Engineer: The target is a DUF1832 domain-containing protein from Bacillaceae.

Target sequence: MAGMKLSKNGFEILQRVMAELEMERPDVLRLAFAKGLTESELIQEREKEEMANIDIPVSVIAKGDDIVLIKHLLIDKVQTQINDEALDKLIISCIEQGLEIMNEELNQLTGADSYFFYLLEKHGIA

Starting minibinder: MSELEKLMEELYNSFEELIKKIFKILEKSKKSGITIIAAEYAKRMAKKPPFSSIAQAVLYILLLERILKVLEREEEEEEEEEEE

Analyst: Every structure and outcome here comes from prediction rather than measurement.

Engineer: Is the E10W/Y41D/R44H/L62F variant a stronger or weaker binder than the starting template?

Analyst: Far weaker, by prediction, with no reliable pose. In the template, binder Y41 and R44 meet target D66 through packing and a salt bridge, E10 touches target A126, and L62 lies against target A34 and H123. Removing the arginine and adding an acid near D66 could be costly, but no mutation is isolated.

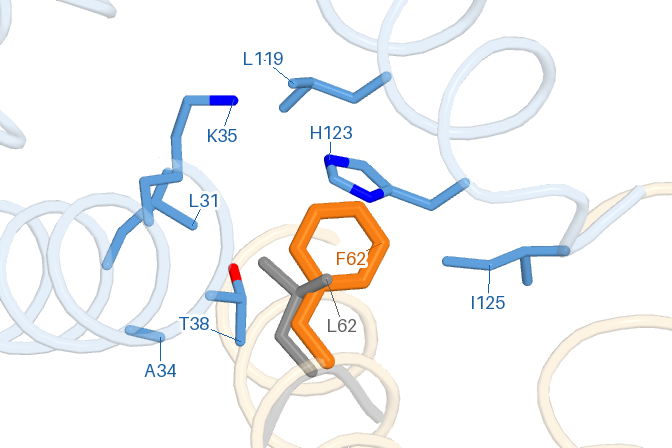
L62F overlaid on the template's pose near target A34 and H123, with the old side chain gray, the new orange and target residues blue. These views use one predicted model apiece and draw its polar contacts as dashes; the text counts only contacts that most of the models share.

Engineer: Does E9K raise, lower or preserve binding?

Analyst: It lowers predicted binding. Neither glutamate nor lysine at this helix 1 position keeps contact with the target, so the contacts don't explain the loss.

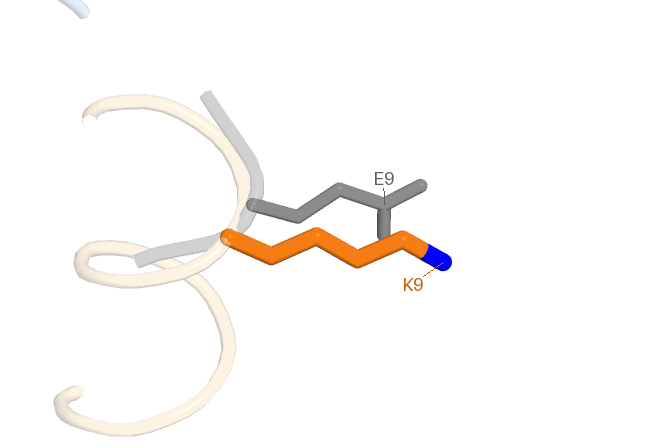
E9K, with no target residue close enough to draw.

Engineer: Does Q56I/R66H bring about stronger binding?

Analyst: No, modelled binding weakens greatly, and the binder's placement becomes uncertain. On the template's helix 3, Q56 hydrogen-bonds to target D27 and R66 forms a salt bridge with target D76. Isoleucine's side chain cannot hydrogen-bond, and histidine is shorter than arginine and mostly neutral. Their separate effects are unresolved.

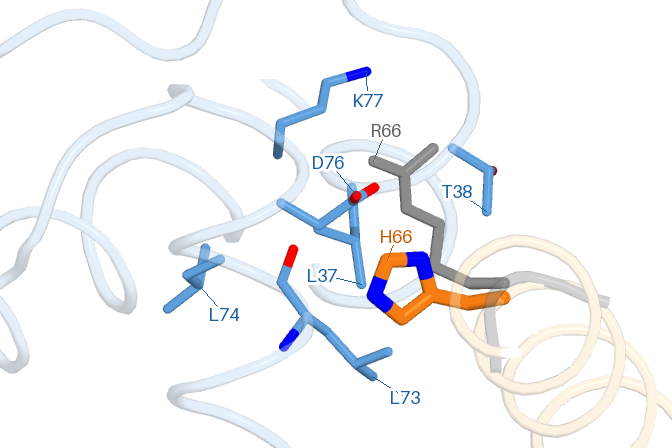
R66H overlaid on the template's pose near target L37, L73 and D76.

Engineer: So if I introduce R66L alone, does binding go down?

Analyst: Yes, it is predicted to drop sharply. Leucine keeps arginine's packing against target L37 and L73 and adds T38, but loses the D76 salt bridge. Binder L63 also leaves target F33, and I67 leaves target L73, so the cost may lie in how helix 3 sits.

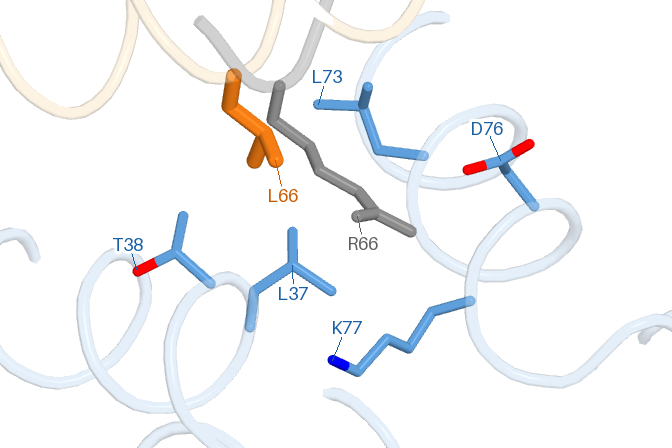
R66L among target L37, T38, L73 and D76.

Engineer: What is the expected effect of E40K?

Analyst: It is expected to enhance binding, and the variant becomes the template. Binder E40, on helix 2, has no lasting target contact, whereas lysine forms a salt bridge with target D65, which binder I37 now touches too. A positive charge probably suits this acidic stretch.

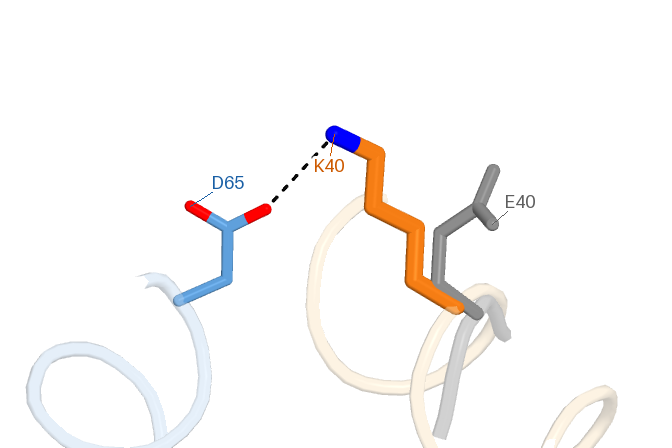
E40K beside target D65.

Engineer: Does S14A/I67A improve recognition of the target?

Analyst: No, predicted recognition is much worse, and no dependable pose emerges. The template's S14 hydrogen-bonds to the backbone of target I125, and its I67 rests against target L69 and L73. Alanines remove both the hydroxyl and nonpolar bulk, and either loss could matter.

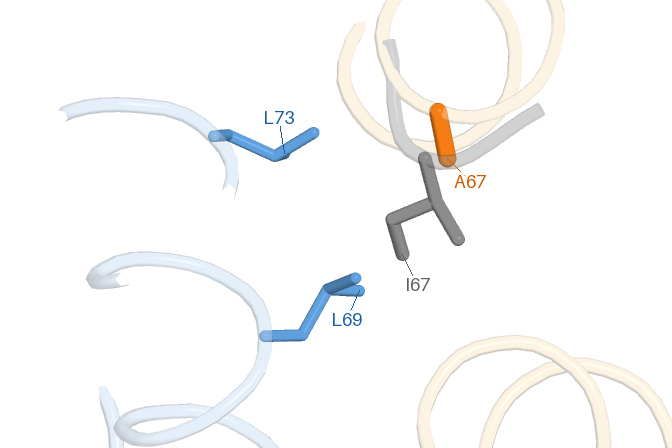
I67A beside target L69 and L73.

Engineer: Is the E10M variant stronger or weaker than the template?

Analyst: Much weaker, as modelled. Methionine packs against target A126, which glutamate only grazes, but binder Q56 loses its hydrogen bond to target D27 and L63 parts from target F33. These helix 3 losses may outweigh the local gain.

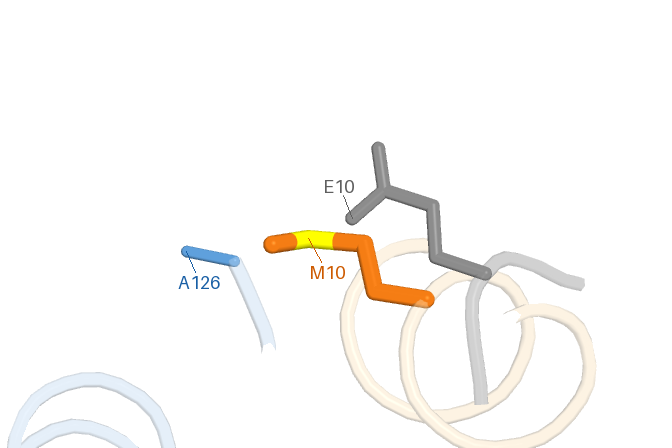
E10M beside target A126.

Engineer: Does I34T/I54M raise, lower or preserve binding?

Analyst: It lowers computed binding greatly, leaving the pose unresolved. In the template, I34 on helix 2 touches target H72, and I54 on helix 3 touches target F116 and L120. Smaller, polar threonine or flexible methionine may fit less well, but this step cannot say which.

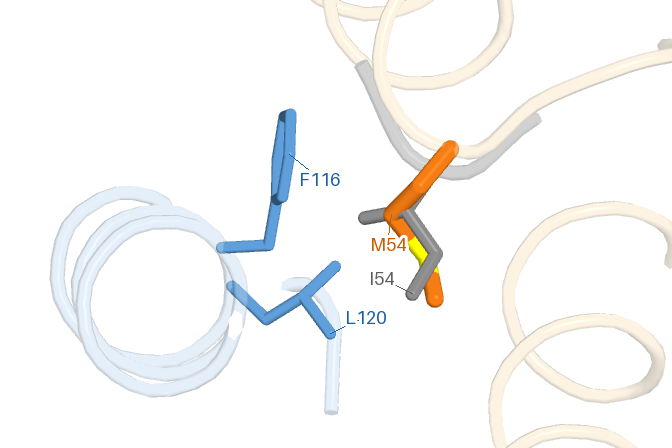
I54M beside target F116 and L120.

Engineer: Does I37H/R66H bring about stronger binding?

Analyst: Yes, stronger binding is predicted, and both mutations carry forward. Binder H37 keeps isoleucine's contacts with target D65, V68 and L69. Binder H66 sits against target L37 and T38, giving up L73 and the D76 salt bridge but escaping the like charge of target K77. That bridge therefore seems dispensable here. R66H also appears in an earlier losing pair, and the contacts don't clearly explain this gain.

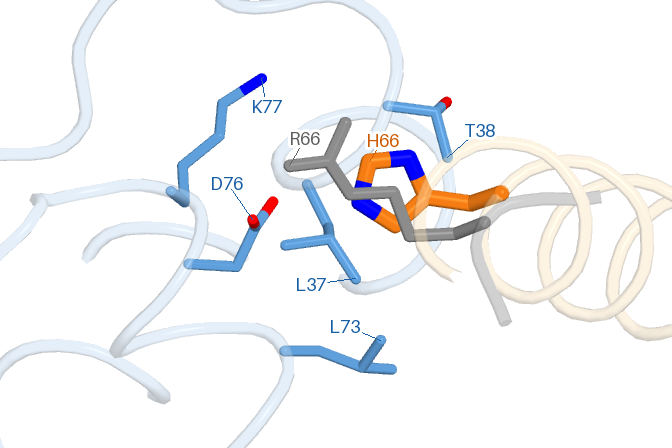
R66H among target L37, T38, D76 and K77.

Engineer: If I introduce Y60S, does binding go down?

Analyst: Yes, steeply, in the prediction. Binder Y60 only brushes target R30, and serine holds no contact. However, binder Q56, L59 and L63 lose packing against target D27, L31 and F33, respectively, although H66 gains target L73. The ring may help position helix 3.

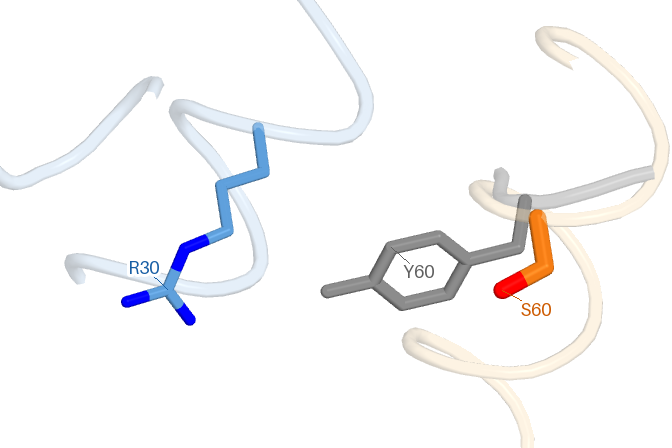
Y60S near target R30.

Engineer: What effect should I expect from L7I/L59F?

Analyst: Enhanced binding is expected, making this the new template. Binder F59 lies against target R30 and A34, where leucine meets R30 and L31. Binder I7 largely gives up leucine's packing on target F117 and L120, while H37 gains a hydrogen bond to target D65. The aromatic ring may suit its site, but neither mutation can take sole credit.

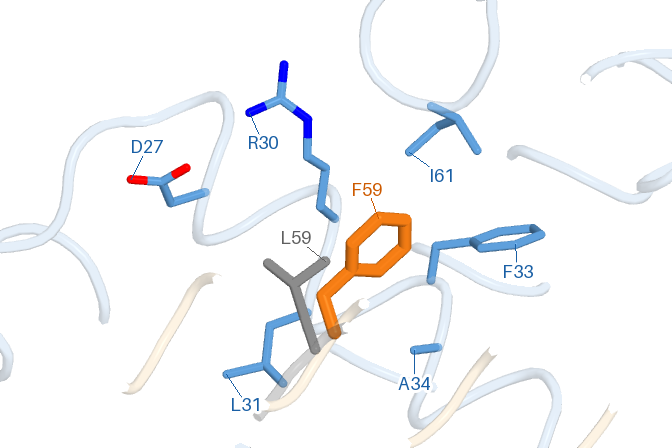
L59F among target R30, L31 and A34.

Engineer: Does G33P confer improved recognition?

Analyst: No, predicted recognition is about the same, so the template stays. Proline settles against target H72, which glycine hardly reaches, but binder H37 loses its hydrogen bond to target D65. The changes may cancel.

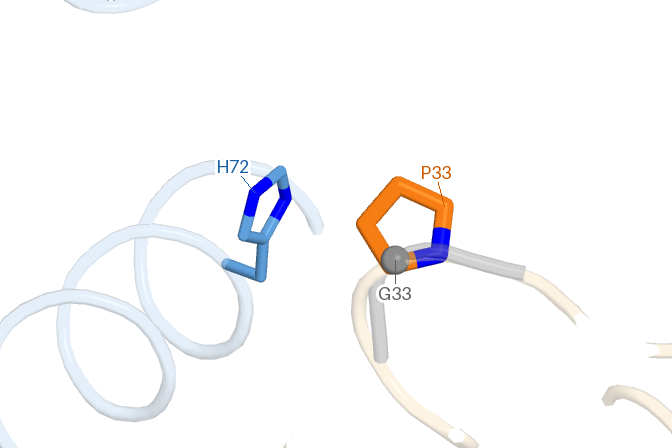
G33P beside target H72.

Engineer: Is L4K/I34L/V58A/L62V stronger or weaker?

Analyst: Stronger, by prediction, and it becomes the template. Binder K4 forms a salt bridge with target D113, where leucine has no stable contact. Binder L34 adds target L73 to H72. On helix 3, A58 keeps target L31 and trades I125 for F116, while V62 adds target L31 and K35 to A34 and H123. Smaller side chains may let this helix sit closer, though the contributions are inseparable.

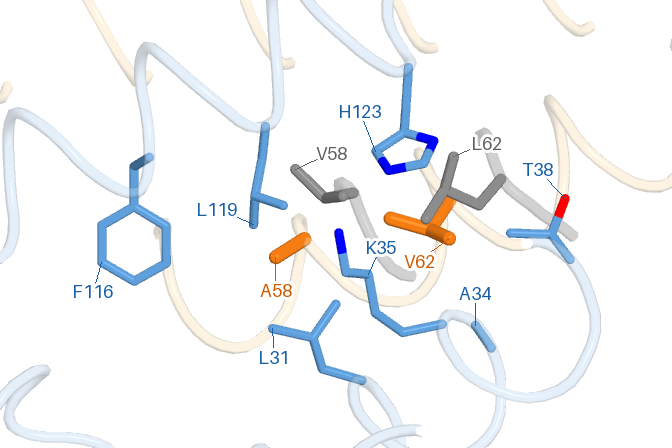
L62V and V58A near target L31, A34, K35, F116 and H123.

Engineer: Does E3Q/E10K/E65D/K69Q raise, lower or preserve binding?

Analyst: It roughly preserves modelled binding and is not kept. Binder Q3 removes a like charge near target D113 and touches F117, and K10 adds target F117 to L120. Binder D65 retains the hydrogen bond to target H123, and position 69 still skims target T38. The apparent gains bring no clear benefit.

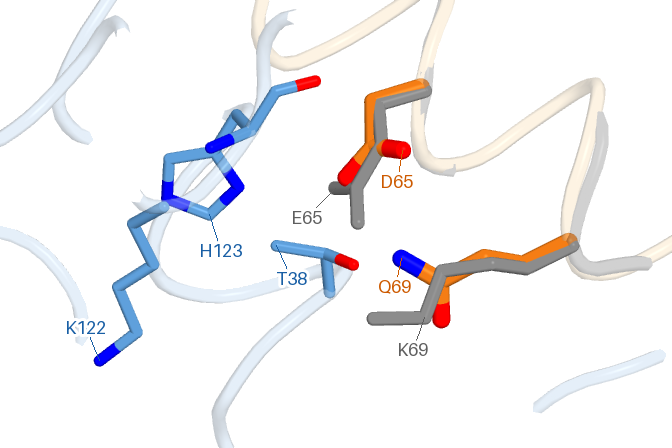
E65D and K69Q near target T38, K122 and H123.

Engineer: Does A55P bring about stronger binding?

Analyst: No, computed binding about matches the template, which stays. Proline keeps alanine's contact with target M23 and adds D27 and F116, so extra contact alone seems insufficient here.

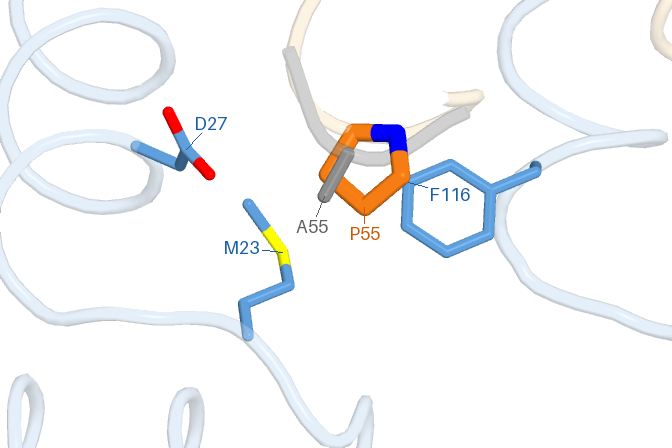
A55P among target M23, D27 and F116.

Engineer: If I introduce L11K/L18R/F59H/L63N, does binding go down?

Analyst: Yes, predicted binding falls heavily, with no trustworthy pose. The template's L11 and L18 cover target L120 and I125, its F59 meets target R30, L31 and A34, and its L63 lightly touches a nonpolar patch including target L37. Charged or polar replacements probably suit these largely hydrophobic surfaces poorly.

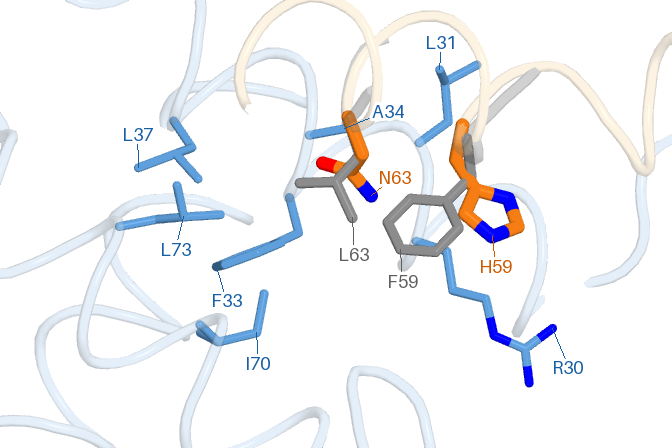
F59H and L63N near target R30, L31, A34 and L37.

Engineer: What is the expected effect of G33V/K69Q?

Analyst: Essentially none is expected, and the template stays. Binder V33 rests on target H72, which glycine only grazes, and H37 gains packing against target D65. Binder Q69, like lysine, scarcely reaches target T38. As with proline, filling position 33 appears to add little.

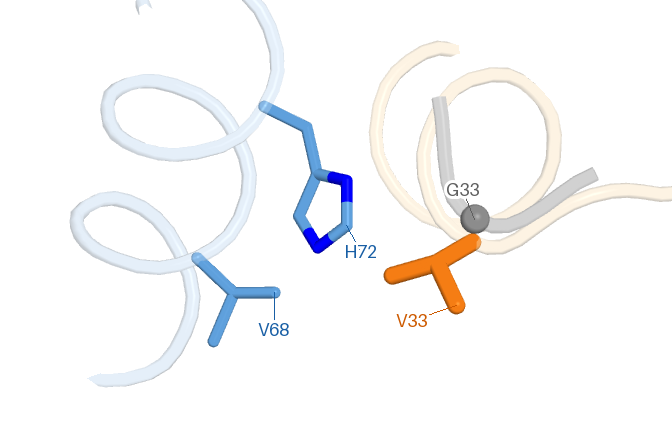
G33V near target V68 and H72.

Engineer: Which design is best overall?

Analyst: The one carrying L4K/L7I/I34L/I37H/E40K/V58A/L59F/L62V/R66H. It is predicted to bind far better than the start, with a confidently modelled interface.

Final sequence: MSEKEKIMEELYNSFEELIKKIFKILEKSKKSGLTIHAAKYAKRMAKKPPFSSIAQAAFYIVLLEHILKVLEREEEEEEEEEEE

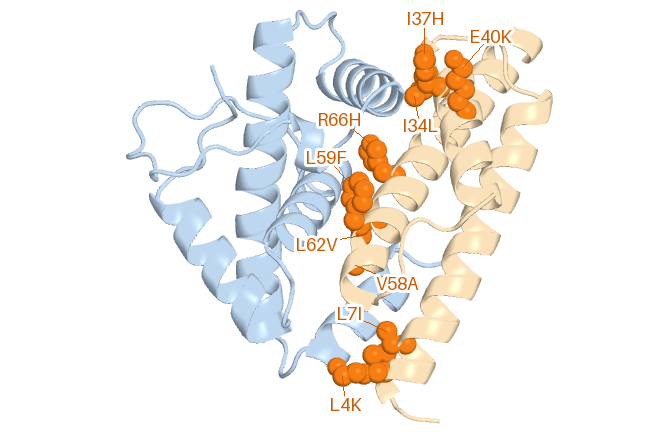
The final complex, with the target pale blue, the binder pale orange and mutated side chains as orange spheres.

Engineer: What does this target want from a binder?

Analyst: The predictions favor a nonpolar core. On helix 3, that means I54 against target F116, and aromatic F59 with small A58 and V62 around target L31 and A34. On helix 1, I7, L11 and L18 cover target F116, F117, L120 and I125. On helix 2, L34, H37 and Y41 line the target from D66 to L73.

Around that core, they favor positive binder K4, R44 and R73 opposite target D113, D66 and D76. Binder K40 helps when introduced, though its bridge to target D65 is absent from the final model. Polar binder S14, E65 and H66 hydrogen-bond to the target's I125 backbone, H123 and T38, respectively. Several of these preferences rest on grouped mutations or contacts alone.

The predictions argue against making the core leucines and F59 polar together, and against E9K, E10M, Y60S and R66L individually. Extra packing at binder positions 33 and 55 earns no clear predicted gain.